# Mutating a minibinder against a YqcC-like protein

The binder covers a mostly helical surface of a YqcC-like domain-containing protein from Oceanospirillum, where isoleucines lie among glutamines and a glutamate.

Target sequence: MISAYWIYFYGGFVSQSIQVQQLLEQLIIALQQERLWLSEPPPVEAFNSTEPFCIDTMNFVQWLQFVFIARMQALLDAKVNLPTNASITPLAEEYFRMNGIKAPQVMEVLARLEQCLAQG

The 81-residue minibinder meets this surface with two helices.

Starting sequence: QSALQALYENYAETLNRLFDELIARLEELQEQFKASSDPDEKDRLIREFELEESKYEKERKKLRREYEKQLEELEKEAKSQ

Predicted starting complex, target first:
């Protein structure tokens, strides 16, 4: 596996956005490889949640695919600042443990993405 | 090894290679920027950074479109048996 350990070569937004874009692609692939990628979105009303992580209307994998990845891609496309404190890894770990799901590649990519975002 | 698994692996490998190539080019430009005291050369290097970034984004978007099309074709074949 060619390394996804690349750290920023430049200080600043440009290097972070390129690395985050790469990590989002890797996250999508990891979700597909570990059979967590969903073919259909939740109902439109689920996106109206005001709770953190849409916890009242979606499970974690639905939120990750249809809210987080979509939002991150939109921010990258608009070339605006990315969030700097996304504590996703604890929620992912709890969800996978509670549901008996083994997703080591997804967990690895999420950890790297969280670290990359924290440096912003 | 299924056709689907091969598709995932090919896409991941190609994306990683594209990214590694970008990083290598940016590292080379960064070293030249740090070594230069010529403002005109520094301006040229900034434009080269921007060009390399733009080329990467264009190629990445093309790769994703091709990947999504191939996924759709494989999913369609799997359902048709």
């Amino acid at each position: 596996m060619i390394s996804a350990y690349w750290i920023y070569f430049y200080g600043g937004f440009v290097s972070q956005s390129i690395q985050v874009q790469q990590l989002l692609e890797q996250l999508i692939i990891a979700l597909q490889q570990e059979r967590l990628w969903l073919s259909e979105p939740p109902p439109v009303e689920a996106f109206n949640s005001t709770e953190p992580f849409c916890i009242d209307t979606m499970n974690f994998v639905q939120w990750l695919q249809f809210v987080f990845i979509a939002r991150m891609q939109a921010l990258l496309d608009a070339k605006v600042n990315l969030p700097t404190n996304a504590s996703i890894t604890p929620l992912a770990e709890e969800y996978f443990r509670m549901n008996g799901i083994k997703a080591p590649q997804v967990m690895e990519v999420l950890a790297r993405l969280e670290q990359c975002l924290a440096q912003g | 090894q299924s056709a689907l698994q091969a598709l995932y692996e090919n896409y991941a490998e190609t994306l990683n290679r594209l990214f590694d190539e970008l990083i290598a080019r940016l590292e080379e430009l960064q070293e030249q920027f740090k070594a230069s005291s010529d403002p005109d050369e520094k301006d040229r290097l900034i434009r080269e950074f921007e060009l390399e970034e733009s080329k990467y984004e264009k190629e990445r978007k093309k790769l994703r479109r091709e990947y999504e099309k191939q996924l759709e074709e494989l999913e369609k074949e799997a359902k048709s048996q």

All structures and binding effects here are computed, not measured. Each trial mutates the reference, meaning the best design so far. Residues belong to the binder unless marked as the target's.

## Trial 1: D20I and Y67F

Problem: D20 in helix 1 touches target I2; Y67 in helix 2 hydrogen-bonds to target Q32. After these mutations, how well does the binder bind?

Solution: Probably far less well, and no reliable pose emerges. Phenylalanine lacks tyrosine's hydrogen-bonding hydroxyl, which may matter, though D20I could also contribute.

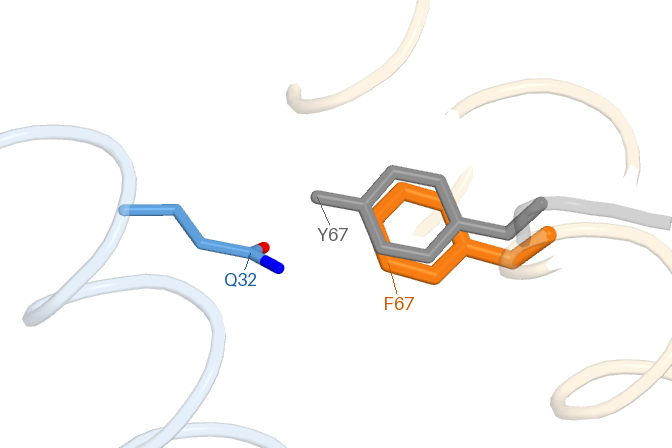
Y67F beside target Q32, with the old side chain gray, the new one orange and the target blue. Only one of the repeated predictions is pictured each time, with dashes for its possible hydrogen bonds; the text follows the consensus of the predictions, so the two can differ.

## Trial 2: A12M, L26F and F49Y

Problem: A12 in helix 1 rests against target I29; L26 and F49 lack steady target contacts. Would this variant outcompete the reference?

Solution: No, it is predicted to lose heavily, and its placement is uncertain. Methionine may overfill alanine's space, but that effect is not isolated.

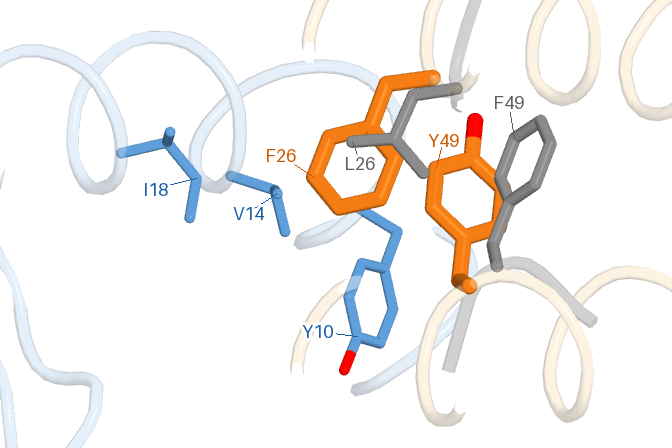
F49Y and L26F with target Y10, V14 and I18.

## Trial 3: Y8H and E27D

Problem: In helix 1, Y8 touches target Q32 and Q33, and E27 touches target F9. What is the expected outcome?

Solution: Probably greatly diminished binding. H8 keeps both neighbors and R60 gains packing against target E25, but D27 loses target F9. Aspartate's shorter reach or histidine's polarity could be responsible.

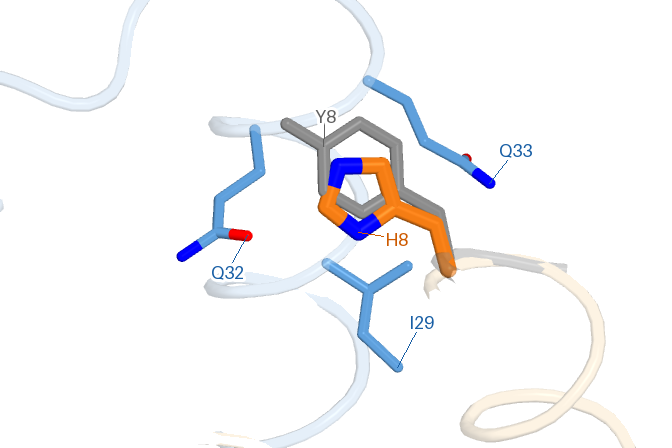
Y8H with target I29, Q32 and Q33.

## Trial 4: Y8I and D38S

Problem: Y8 lies against target Q32 and Q33; D38 sits in a loop without a steady target partner. What happens to engagement?

Solution: It probably strengthens, and this variant becomes the reference. I8 touches the same glutamines and S38 gains no partner, so contacts do not explain the improvement.

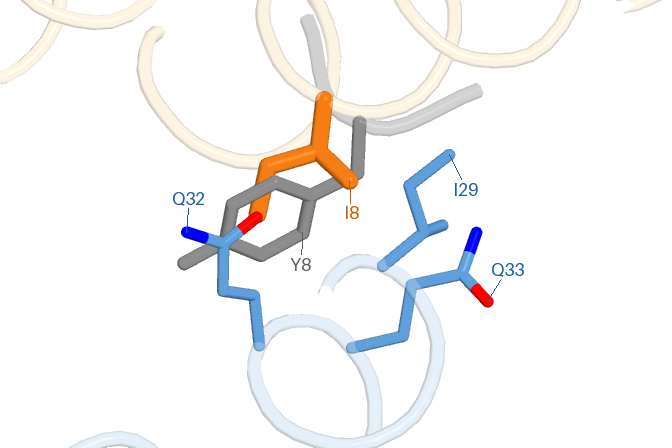
Y8I with target I29, Q32 and Q33.

## Trial 5: A12S, F19A and P39G

Problem: In helix 1, A12 touches target I29 and F19 touches target Q22; P39 lies outside the interface. Verdict?

Solution: Strongly detrimental, as modelled. S12 only grazes target I29, while A19 retains target Q22. The binder shifts, gaining some contacts but separating I8 from target Q32 and E53 from target I18. Reduced nonpolar bulk may unseat it.

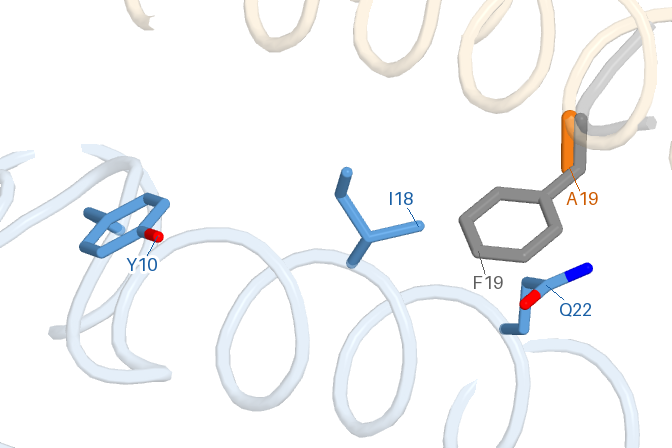
F19A with target Y10, I18 and Q22.

## Trial 6: I8Y and L15S

Problem: I8 meets target Q32 and Q33; L15, further along helix 1, meets target E25. Do these mutations raise binding?

Solution: They don't; predicted binding falls sharply, with no dependable pose. Besides the reversal at position 8, serine may be too small and polar to cover the glutamate's carbon stem.

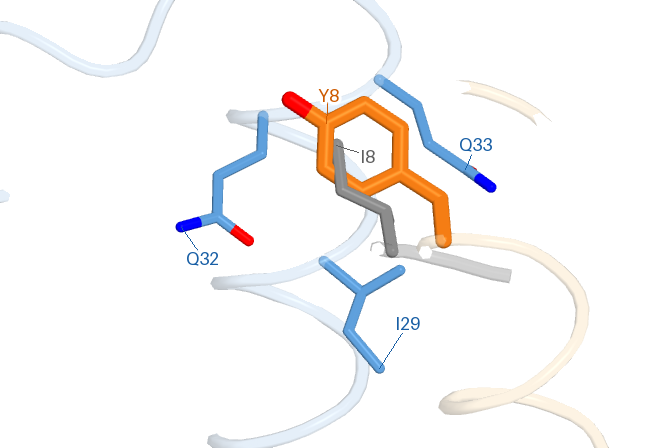
I8Y with target I29, Q32 and Q33.

## Trial 7: F19M and K61Y

Problem: F19 leans on target Q22; K61 in helix 2 grazes target D77. How well does the mutated binder bind?

Solution: Probably much less well, with its position unresolved. Losing either the flat ring or the positive charge near an aspartate could account for this.

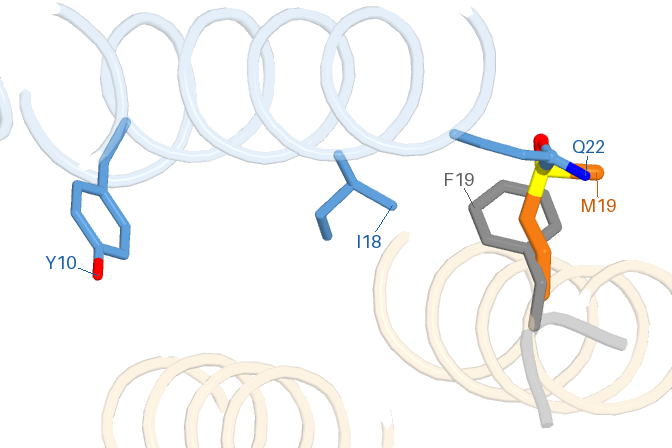
F19M with target Y10, I18 and Q22.

## Trial 8: L15F, L22H and K42R

Problem: L15 touches target E25, L22 brushes target I18, and K42 lies outside the interface. Would this variant outcompete the reference?

Solution: No, it is expected to lose badly, and no convincing complex appears. Phenylalanine may crowd target E25, although the other mutations could share responsibility.

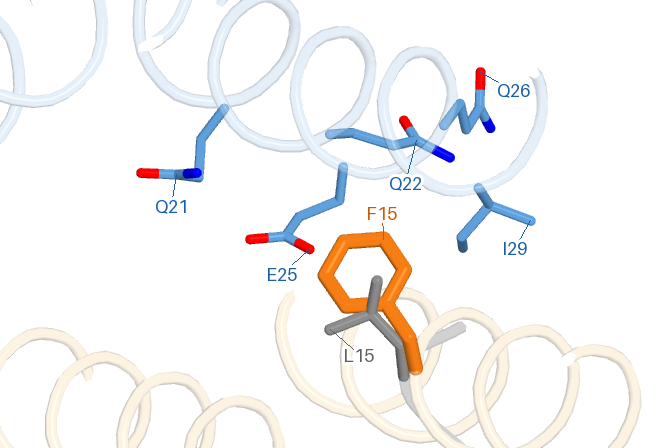
L15F with target Q22, E25, Q26 and I29.

## Trial 9: E53S and R64I

Problem: In helix 2, E53 hydrogen-bonds to target S15's backbone and touches target I18; R64 forms a salt bridge with target E25. What outcome is expected?

Solution: Probably severely diminished binding. S53 merely brushes target I18, and I64 touches target E25 without pairing charges. The lost polar interactions likely outweigh Q30's new contact with target G12.

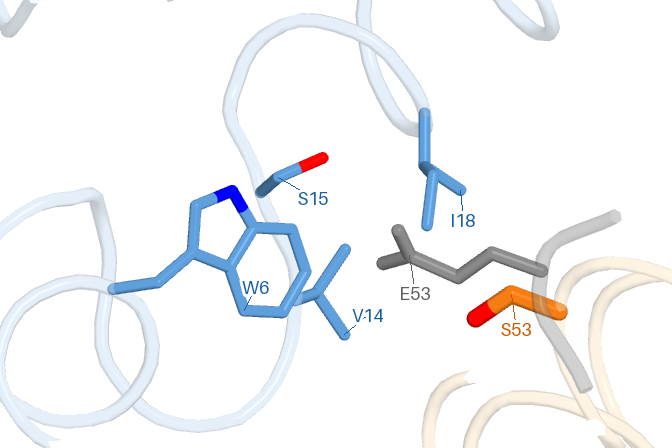
E53S with target V14, S15 and I18.

## Trial 10: K42P and R60H

Problem: In helix 2, K42 has no steady target partner; R60 hydrogen-bonds to target Q21 and pairs with target E25's charge. How does engagement respond?

Solution: It probably weakens greatly, leaving no trustworthy pose. Proline may disrupt the helix, and histidine may not reach arginine's partners.

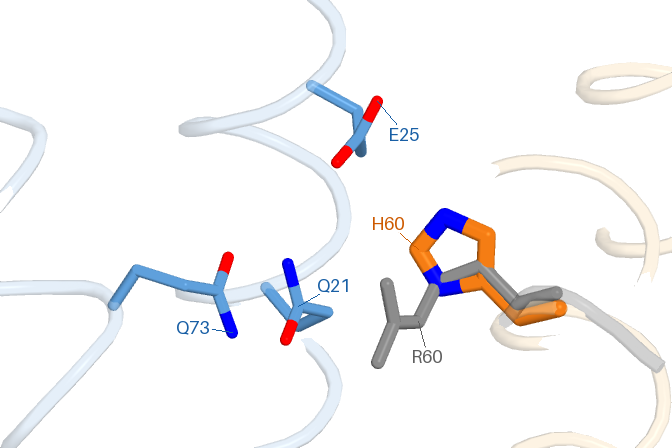
R60H with target Q21, E25 and Q73.

## Trial 11: Y67W and L71Q

Problem: Late in helix 2, Y67 hydrogen-bonds to target Q32, which L71 only skims. Verdict?

Solution: Predicted to be about neutral, so the reference stays. W67 packs against target I28 and Q32 without the hydrogen bond, which Q71 now supplies. The changes may offset each other.

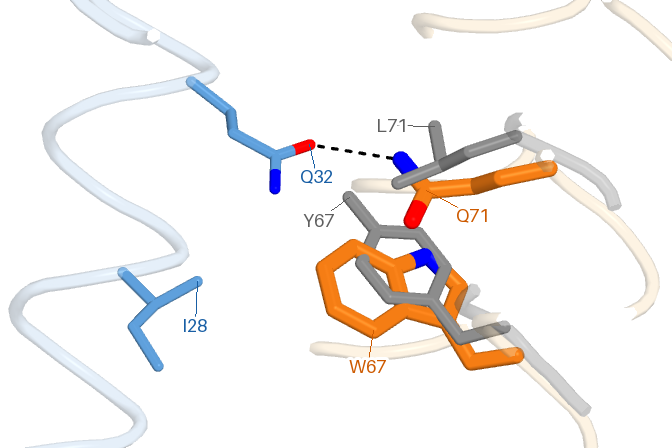
Y67W and L71Q with target I28 and Q32.

## Trial 12: Y56L and Y67I

Problem: In helix 2, Y56 touches target I18 and hydrogen-bonds to target Q22; Y67 hydrogen-bonds to target Q32. Does replacing them raise binding?

Solution: It doesn't; computed binding drops steeply, and the pose is uncertain. Neither new side chain offers a ring or a hydrogen bond, plausibly a poor match for glutamines.

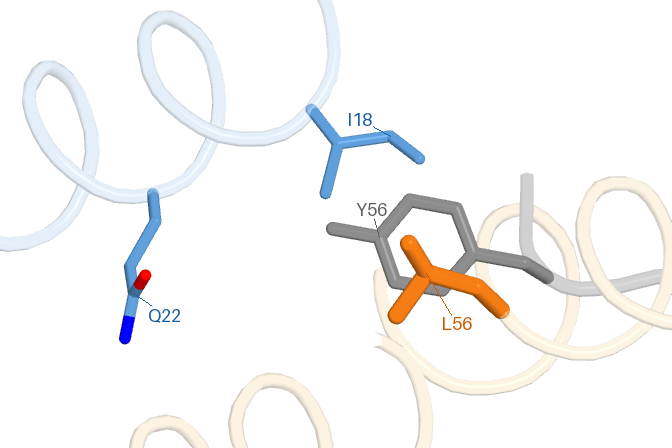
Y56L with target I18 and Q22.

## Trial 13: E53V and R60Q

Problem: E53 contacts target S15 and I18; R60 contacts target Q21 and E25. How well does this variant bind?

Solution: Probably less well. V53 touches target V14 and I18, Q60 hydrogen-bonds to target E25, and the pose shifts, pairing E57 with target K79. Losing the backbone hydrogen bond to target S15 may contribute.

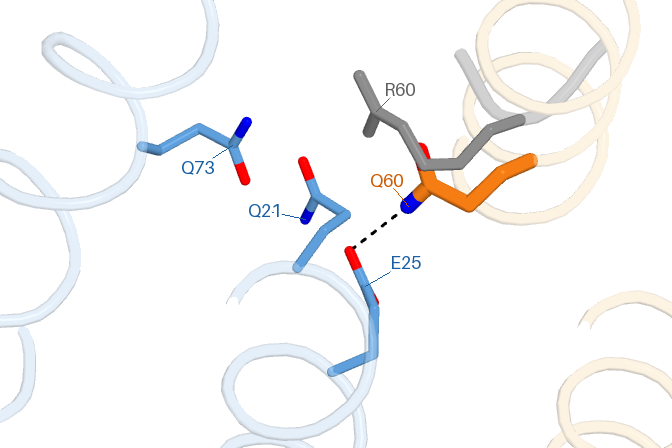
R60Q with target Q21, E25 and Q73.

## Trial 14: L15V, L22T and I23L

Problem: Along helix 1, L15 touches target E25, L22 grazes target I18, and I23 touches target V14. Would this variant outcompete the reference?

Solution: Yes, it is predicted to, and it becomes the reference. V15 retains target E25, T22 and L23 lack steady contacts, and Q30 and F49 now reach target F9. Smaller side chains may let the binder settle better, though no mutation is isolated.

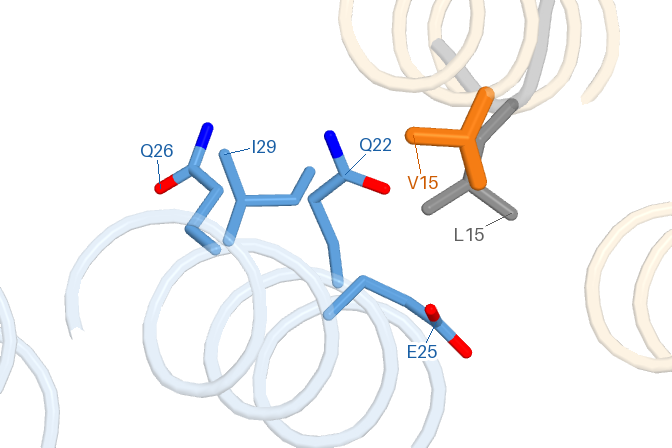
L15V with target Q22, E25, Q26 and I29.

## Trial 15: N16S, E50W and R60L

Problem: N16 in helix 1 hydrogen-bonds to target Q22, E50 in helix 2 touches target Y5, and R60 engages target Q21 and E25. What is the expected outcome?

Solution: Probably drastically diminished binding, without a credible pose. Leucine's side chain cannot hydrogen-bond, serine may fall short, and tryptophan may crowd its neighbors.

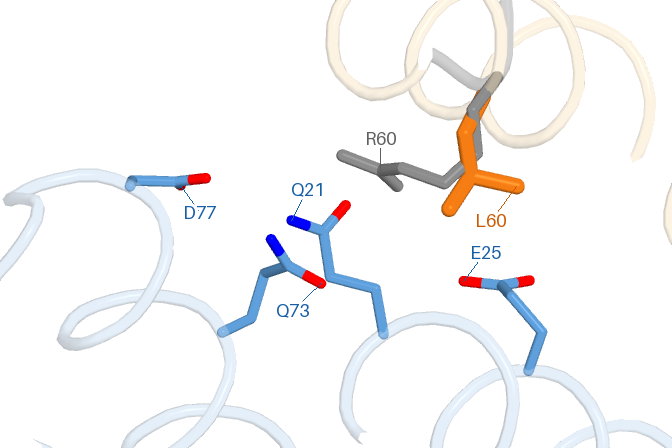
R60L with target Q21, E25, Q73 and D77.

## Trial 16: I8Y, E50D and R60Q

Problem: I8 touches target Q32 and Q33, E50 touches target Y5, and R60 engages target Q21 and E25. What follows for engagement?

Solution: It probably weakens. Y8 keeps both glutamines, D50 loses target Y5, and Q60 trades the salt bridge for a hydrogen bond. The restored tyrosine or shortened acid may be costly.

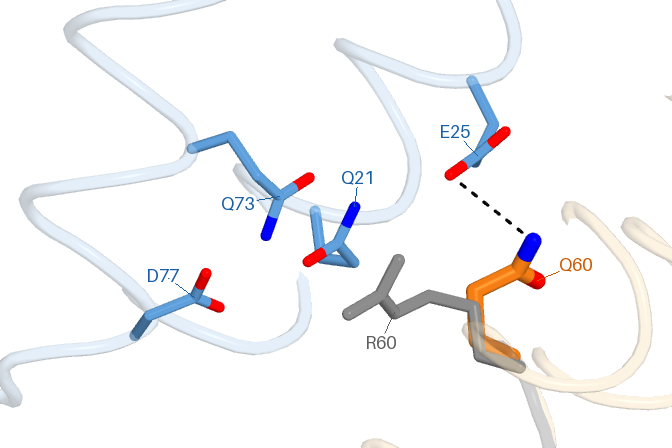
R60Q with target Q21, E25, Q73 and D77.

## Trial 17: K34A and R60Q

Problem: K34 in helix 1 lacks steady target contacts; R60 hydrogen-bonds to target Q21 and forms a salt bridge with target E25. Does this pair raise binding?

Solution: It does in the prediction, and both mutations are kept. Q60 packs against both partners and hydrogen-bonds to target E25, A34 stays outside the interface, and L26 gains target V14. Position 60 apparently needs no charge, suggesting that companion mutations hurt the earlier R60Q variants, though the gain here could come from K34A.

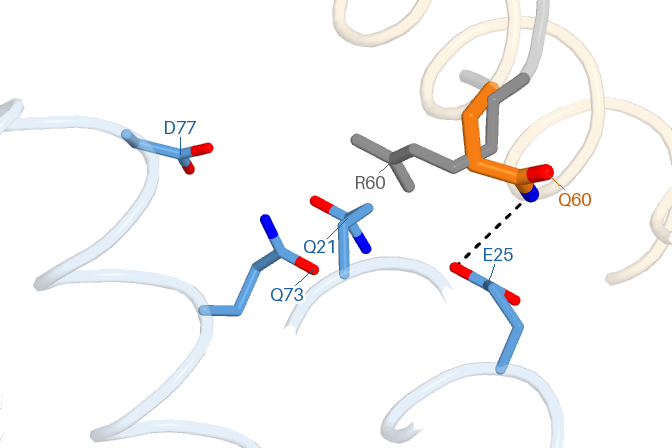
R60Q with target Q21, E25, Q73 and D77.

## The design with Y8I, L15V, L22T, I23L, K34A, D38S and R60Q

The best design combines trials 4, 14 and 17. It is predicted to bind far better than the start, through a confidently modelled interface.

Final sequence: QSALQALIENYAETVNRLFDETLARLEELQEQFAASSSPDEKDRLIREFELEESKYEKEQKKLRREYEKQLEELEKEAKSQ

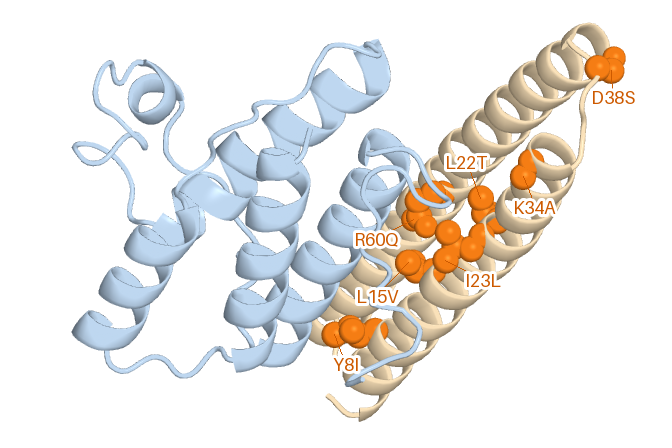
The final complex, with the target pale blue, the binder pale orange and mutated side chains as orange spheres.

## What this target wants

In helix 1, the predictions favor compact nonpolar side chains: I8 against target Q32 and Q33, A12 against target I29, and V15 against target E25. Aromatic F19 and Y56 cover target I18 and Q22, while L23 and L26 meet target V14.

Polar partners complete the modelled interface. Target E25 receives hydrogen bonds from Y11 and Q60 and a salt bridge from R64. N16 and Y56 hydrogen-bond to target Q22, Q30 to target G12, E53 to target S15, and Y67 to target Q32. E57 and K61 pair with target K79 and D77, respectively.

Because mutations came in groups, the cautions are tentative. The predictions favor avoiding bulk at position 12, serine or a large ring at 15, ring loss at 19 or 56, proline within helix 2, and nonpolar replacements at 53, 60, 64 or 67 that leave polar partners unanswered.